Researcher: Which surface does this nanobody cover on its target, a type II toxin-antitoxin system HicB family antitoxin from Psychrilyobacter?

The target sequence is MKNIYIYPAIFSYANDNDDNDDILVEFPNLDGVFTFGTRPKEAYYKAKNCLESYLYRMEERGKIIPEPPKKNDIKLKENQVIEMIKVNMNLVRDEIHNKAV

The starting nanobody is QVQLQESGGGLVQAGGSLRLSCAASGTTSRIDMMGWYRQAPGKEREFVATININGRTVYADSVKGRFTISRDNAKNTVYLQMNSLKPEDTAVYYCAVDLRGLYIVDYWGQGTQVTVSS

Structure prediction before any mutation:
């Protein structure tokens, strides 16, 4: 069982959206895994939570977790950057078990 | 307690169009993200599209260019315009609400059936 996961996340900054600062975070190869934040720090922590939830669900269902894409295969637009998101699943599993049910 | 009322499903021939709507009631707070998921028989529920309160959208790859999500913030209503429908779009479509944008769907609709015949 793997304890440490590191996935690239693409942070897309708004270029003149109607409202301020929404940062879209998407995970390549993990379709439907995304979040929004209003600041980079918030977006990073939301992305980490999002990835943690995804990984926990995949482990609980016995599903094959897609490998992270190679960094060189990721094509970025002008308003995008990559951040690497590290997840420690020991902490995630411990937190969920401590909630009981 | 948020209630979700979906409408607009039905039977349509391939290449046709449908427009889904979902009205949320039972809250005075703004809803951060509204979206659509779908579930075909024998498959897991899968993401289709979402839109946040600021109008930012995300689409599943399988529907990009064919489906358009929009929302009316004054009515707490989300819409899904589905064009160029294919038989593989056949599914129960569920409205989803994430009140605070924490990547946790807080409320689900009961679902509306979309059937695309060839």
């Amino acid at each position: 069982m793997k304890n440490i996961y590191i996935y690239p996340a693409i942070f897309s900054y708004a270029n003149d959206n109607d409202d301020n600062d929404d940062i879209l975070v998407e995970f390549p190869n993990l379709d439907g895994v995304f979040t929004f934040g209003t600041r980079p720090k918030e977006a990073y922590y939301k992305a980490k939570n999002c990835l943690e939830s995804y990984l926990y669900r995949m482990e609980e269902r016995g599903k094959i977790i897609p490998e992270p894409p190679k960094k060189n295969d990721i094509k970025l637009k002008e308003n995008q950057v990559i951040e690497m998101i590290k997840v420690n699943m020991n902490l995630v599993r411990d937190e969920i078990h401590n909630k009981a049910v | 307690q948020v209630q979700l009322q979906e409408s607009g499903g039905g039977l349509v021939q391939a290449g046709g169009s449908l427009r889904l709507s979902c009205a949320a009631s039972g809250t005075t707070s703004r809803i951060d993200m509204m979206g659509w998921y779908r579930q075909a028989p024998g498959k897991e529920r899968e993401f289709v599209a979402t839109i946040n309160i600021n109008g930012r959208t995300v689409y599943a790859d399988s529907v990009k260019g064919r489906f358009t999500i929009s929302r009316d913030n004054a009515k707490n209503t989300v819409y899904l315009q589905m064009n160029s429908l294919k038989p593989e779009d056949t599914a129960v479509y569920y409205c989803a609400v994430d009140l605070r944008g924490l990547y946790i769907v807080d409320y689900w609709g009961q679902g509306t059936q979309v059937t695309v015949s060839s």

Modeller: It covers target strands carrying L24, F34 and F36, loop residues including D22 and G32, and a helical face running from Y45 to R61. The binder's CDR2 lies against the strands and D22, CDR3 reaches the helix, and framework E44 pairs with target R61 and K63. Numbering is sequential along each chain, with no antibody scheme. All structures and binding outcomes here are computed predictions, not assay measurements.

Researcher: With the starting nanobody as the template, what do R56K and Y103F do together?

Modeller: Predicted affinity is about unchanged. In CDR2, K56 keeps the arginine's hydrogen bond to the target's D22 backbone and its contact with F36, and adds a salt bridge to D18. In CDR3, F103 lacks the hydroxyl and loses the hydrogen bond to the target's G32 backbone, but still rests against V33 and C50. Gains and losses may cancel, and the template stays.

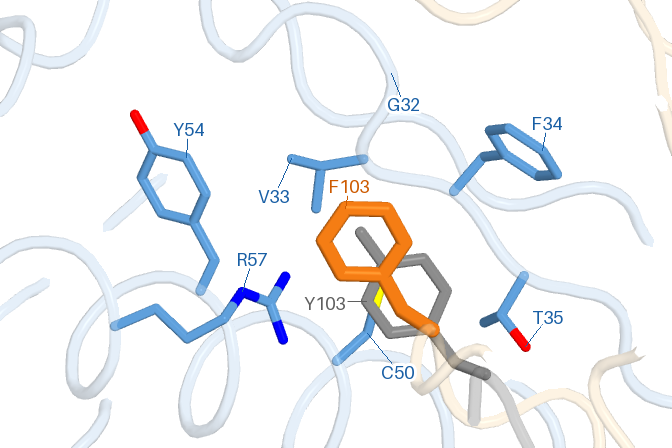
Y103F is shown with the old side chain in gray, the new one in orange, and target residues including G32, V33 and C50 in blue. Throughout, dashed lines are the polar contacts of just the one model drawn; only those that persist from model to model count as bonds in the text.

Researcher: What about V58D in CDR2?

Modeller: This mutant is predicted to bind more weakly. V58 sits on the target's L24, F34 and F36, whereas the aspartate version has no reliable placement. Burying a charge against that hydrophobic patch is probably costly.

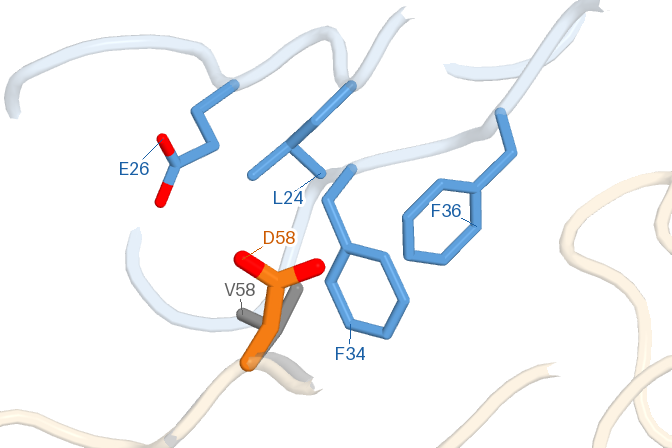
V58D is overlaid on the template's pose beside target L24, E26, F34 and F36.

Researcher: And N52D, R56S and Y103M together?

Modeller: The modelled interaction gets weaker. In the template, N52 and R56 hydrogen-bond to target D22, and Y103 lies against V33, F34 and C50. The mutant cannot be placed confidently. Adding an acid and removing a positive charge near D22 could be unfavorable, but the replacements cannot be judged separately.

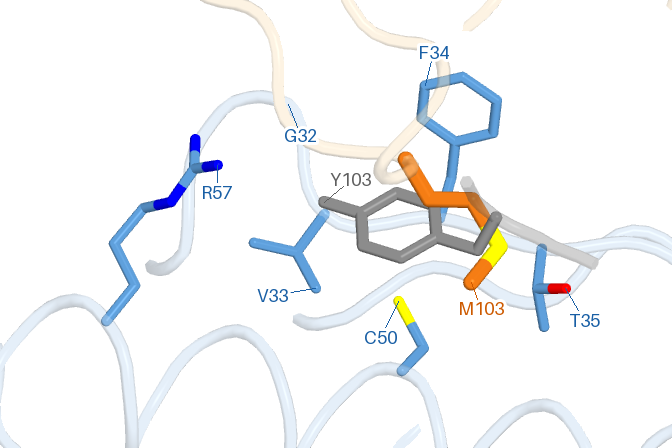
Y103M is shown near target G32, V33, F34 and C50.

Researcher: How does D98L in CDR3 fare?

Modeller: Predicted affinity increases greatly, and this becomes the template. Neither side chain touches the target consistently, so direct contacts don't explain it. Elsewhere, binder G101 gains a backbone hydrogen bond to target T35, binder N54 meets target N20, and binder Y103 trades target F34 for S53. Leucine may help CDR3 settle into a suitable shape.

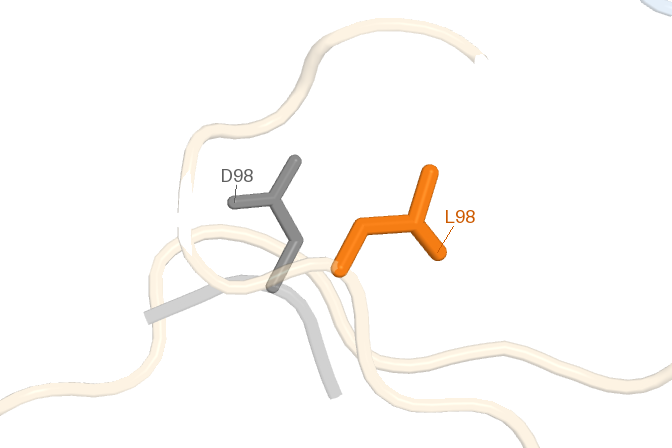
D98L is shown with no target residue close enough to draw.

Researcher: What happens with L102G, also in CDR3?

Modeller: The predicted effect is negative. Glycine gives up leucine's contact with target K46 and makes a backbone-to-backbone hydrogen bond with F34. Binder G101 also loses its bond to target T35, and binder Y103 its packing against target G32. With these neighbors, the new bond apparently does not repay the losses.

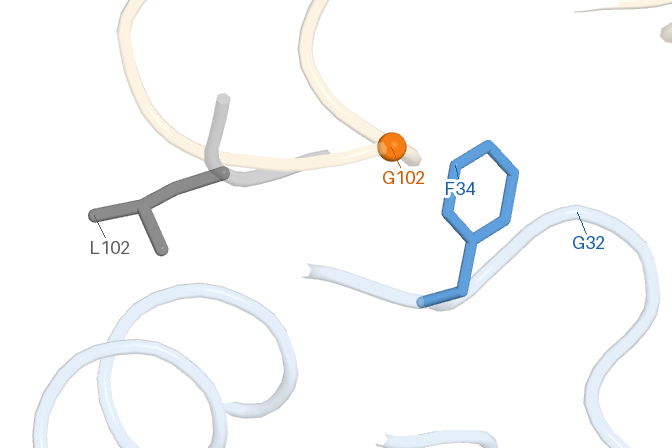
L102G is shown near target G32 and F34, with the old binder overlaid on the new pose.

Researcher: Suppose T50V in CDR2 is paired with R100M in CDR3.

Modeller: That mutant is far less likely to bind, by the model. Valine touches target F34 as threonine does, while methionine loses arginine's glancing contact with K46. The binder shifts, and its V58, L102 and Y103 lose packing against target F34, K46 and G32, respectively. Which replacement causes the shift is unclear.

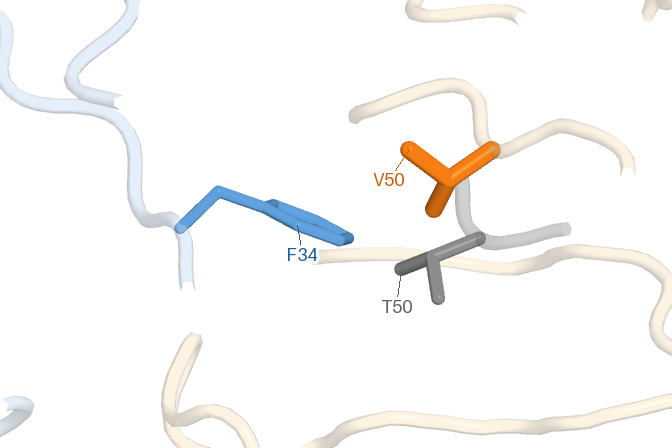
T50V is shown beside target F34.

Researcher: What about N54R with T57F, both in CDR2?

Modeller: The modelled interaction stays about the same. R54 swaps asparagine's hydrogen bond to target D22 for a salt bridge and no longer touches N20. Binder position 57 only grazes target F36 with either side chain. One polar link seems to stand in for another, and neither replacement is kept.

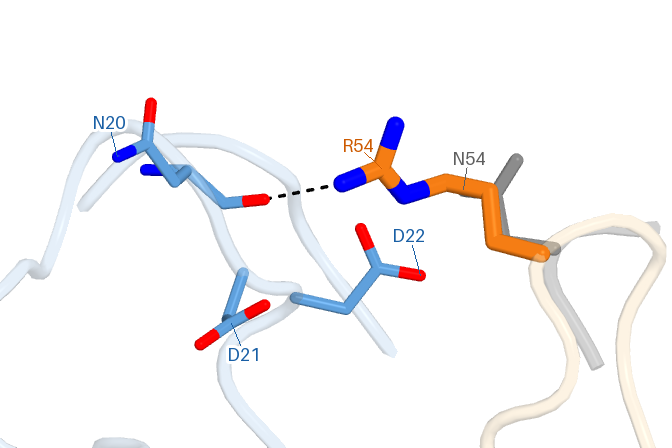
N54R is shown near target N20, D21 and D22.

Researcher: And the combination of R56Y, L102Q and I104W?

Modeller: It is predicted to bind much more weakly. In the template, R56 engages target D22 and F36, L102 touches K46, and I104 touches S53. No dependable complex emerges for the mutant. Lost charge near the acidic loop or crowding at the helix might contribute, though neither is isolated.

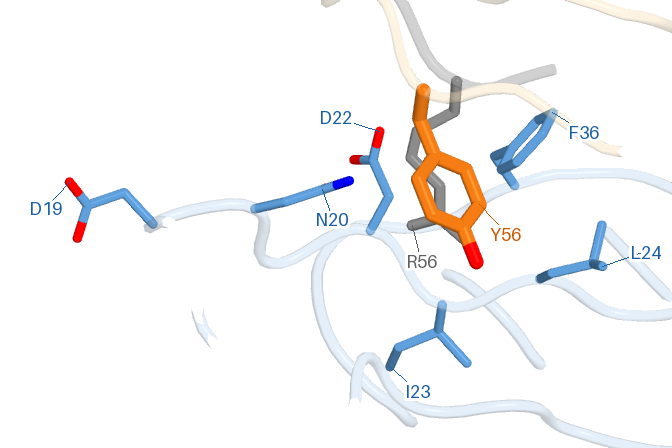
R56Y is shown near target D22, L24 and F36.

Researcher: What does D32N do in CDR1?

Modeller: Predicted affinity decreases. Binder D32 lightly touches target K46, and asparagine has no lasting contact. The two are similar in size, which suggests that the negative charge helps by attracting the lysine.

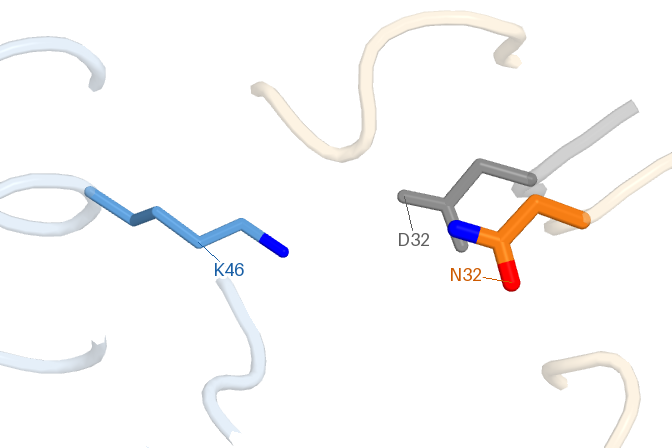
D32N is shown beside target K46.

Researcher: How about T50V with G101A?

Modeller: The mutant is less likely to bind, by the model. V50 still meets target F34, and A101 preserves glycine's backbone bond to T35. However, binder L102 and Y103 lose their packing against target K46 and G32. The added methyl may disturb CDR3, although the valine could share responsibility.

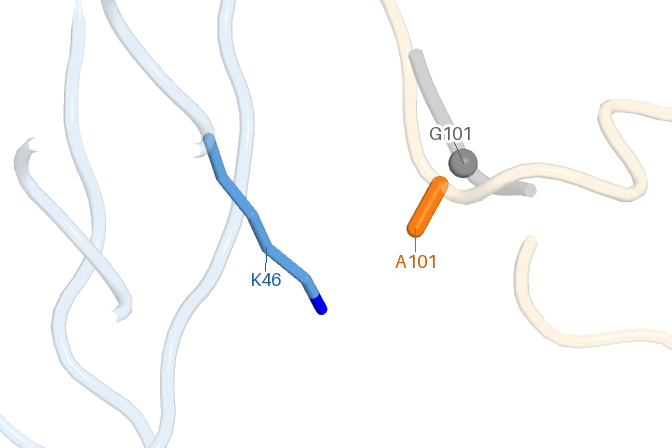
G101A is shown near target K46.

Researcher: What is the effect of V58S?

Modeller: The predicted effect is strongly negative. Valine's contacts with target L24, F34 and F36 give way to an uncertain binding position. Serine is uncharged, so taken with V58D, this suggests that the patch needs nonpolar bulk.

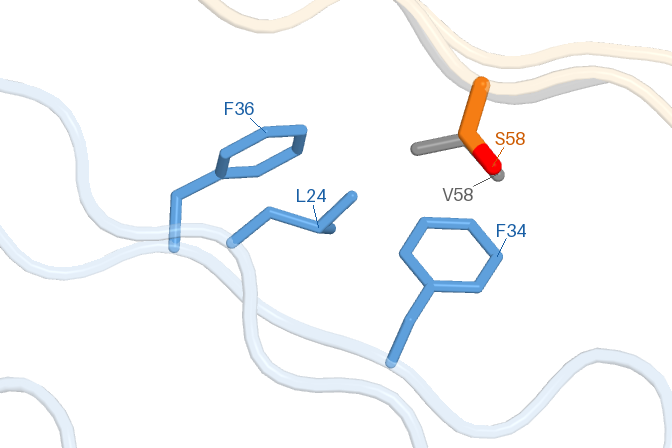
V58S is overlaid on the template's pose beside target L24, F34 and F36.

Researcher: What if CDR3 takes R100M, L102G and I104L together?

Modeller: This mutant is predicted to bind more tightly and becomes the template. Where arginine only brushes target K46, M100 lies against K46 and N49 and takes over from binder G101 in backbone bonding to target T35. G102 again exchanges K46 packing for the backbone bond to F34. L104 extends isoleucine's contact with target S53 to N49 and C50.

R100M and L102G each appear in an earlier mutant with lower predicted affinity, so context seems to matter. Methionine may cover the surface that L102 vacates, but no single replacement can take the credit.

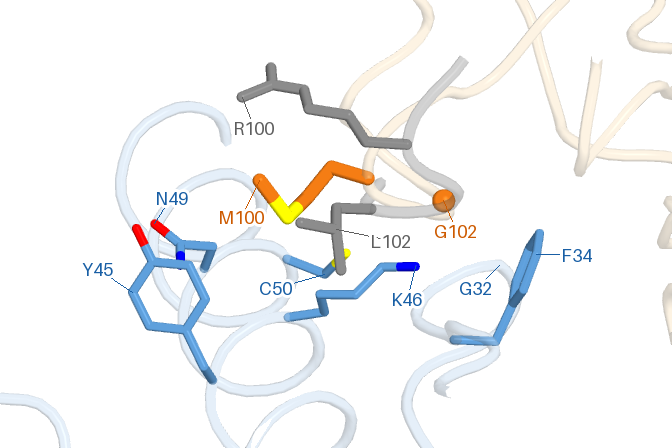
L102G and R100M are shown near target F34, K46 and N49, with the old binder overlaid on the new pose.

Researcher: On that template, what do T50V and L99S do?

Modeller: The modelled interaction gets stronger, and both are carried forward. S99 makes a backbone hydrogen bond to target K46, which leucine only skims. V50 keeps threonine's contact with F34. Valine is chemically suited to an aromatic neighbor, but its earlier pairings lower predicted affinity, so its own contribution remains uncertain.

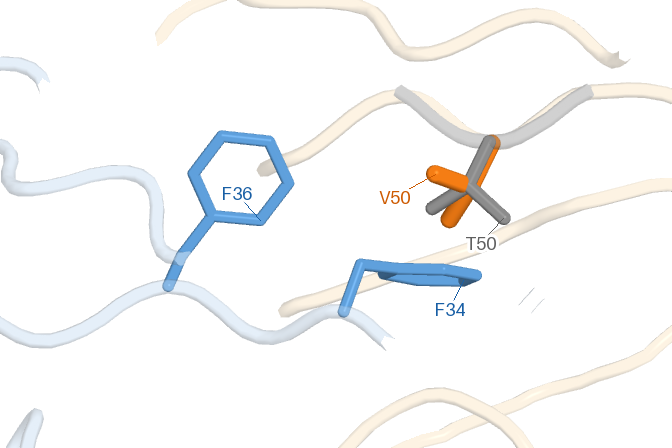
T50V is shown near target F34 and F36.

Researcher: What about S99D with G102V?

Modeller: Predicted affinity decreases sharply. D99 loses serine's bond to target K46 and forms no salt bridge in return. V102 touches F34 but lacks glycine's backbone bond to it. Binder Y103 also loses its packing against target G32 and its backbone bond to S53. The pair seems to disrupt the close backbone fit of CDR3.

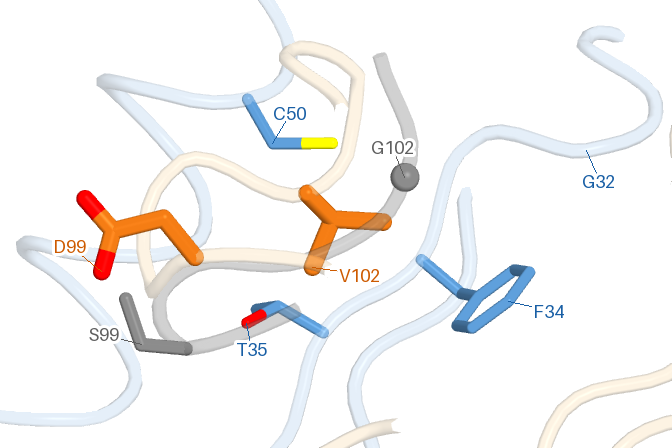
G102V and S99D are shown near target G32, F34, T35 and C50.

Researcher: And G101L with L104V?

Modeller: The modelled interaction gets much weaker. Glycine lightly touches target F34, T35 and C50, whereas L101 bonds to T35 through its backbone and lies against K46 and N49. Yet binder S99 and M100 lose their respective bonds to target K46 and T35, though M100 gains one to K46. The shorter V104 leaves target N49 and C50 and hardly reaches S53. The rearranged loop probably fits the helix less well.

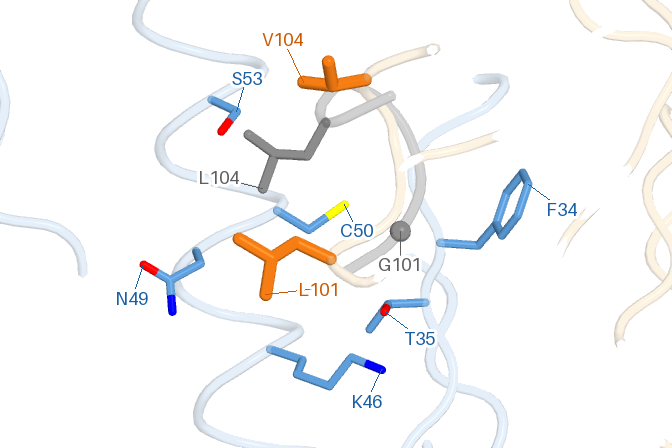
G101L and L104V are shown near target T35, K46, N49, C50 and S53.

Researcher: What happens with N52T, T57K and G101L?

Modeller: By the model, binding is much less likely. T52 keeps asparagine's contact with target F36 but loses the hydrogen bond to D22. K57 loses threonine's faint contact with F36, and L101 only brushes T35 and the helix. Binder R56 also loses its salt bridge to target D22, and V58 its contact with F36. A loosened CDR2 and a crowded CDR3 are both plausible causes.

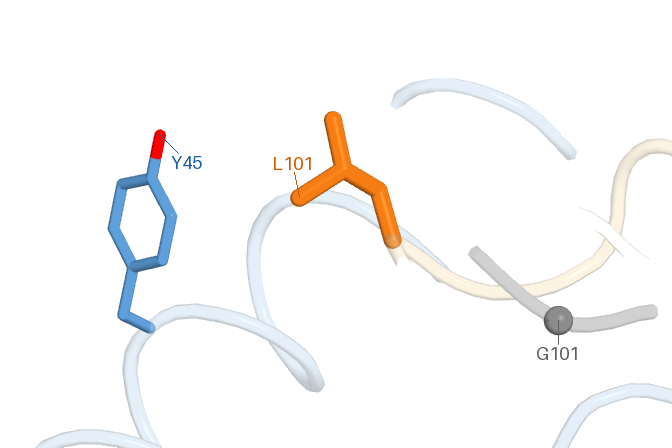
G101L is shown near target Y45, with the old binder overlaid on the new pose.

Researcher: Which design is best overall?

Modeller: The template carrying T50V, D98L, L99S, R100M, L102G and I104L. It is predicted to bind far more tightly than the start, with a confidently modelled interface.

Its sequence is QVQLQESGGGLVQAGGSLRLSCAASGTTSRIDMMGWYRQAPGKEREFVAVININGRTVYADSVKGRFTISRDNAKNTVYLQMNSLKPEDTAVYYCAVLSMGGYLVDYWGQGTQVTVSS

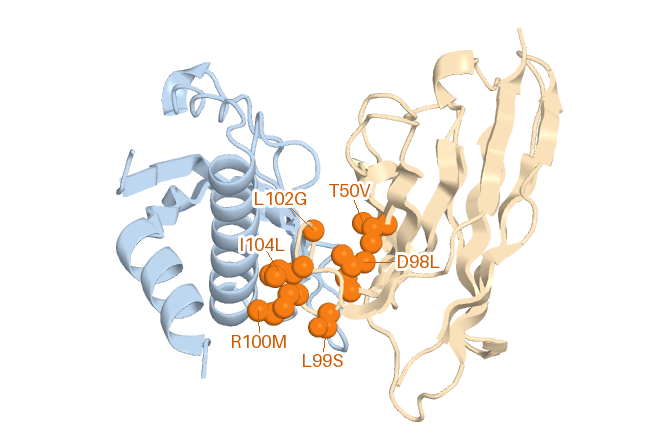
The final complex is shown with the target in pale blue, the binder in pale orange, and changed side chains as orange spheres.

Researcher: So what does this target want from a binder?

Modeller: The predictions favor hydrophobic cover for target L24, F34 and F36, supplied by binder V58 along with M33, F47 and V50. They favor hydrogen-bond donors and positive charge near target D22, from binder N52, N54 and R56, and an acid at binder position 32 facing target K46. Framework E44 retains its salt bridges to target R61 and K63.

In CDR3, they favor leucine over aspartate at 98, and backbone bonds from S99, M100 and G102 to target K46, T35 and F34, respectively. Nonpolar M100 and L104 and aromatic Y103 cover the helix. The clearest things to avoid are aspartate or serine at binder position 58 and loss of the charge at 32. Enlarging G101, or G102 in the final loop, also looks unfavorable, though that evidence comes only from combined replacements.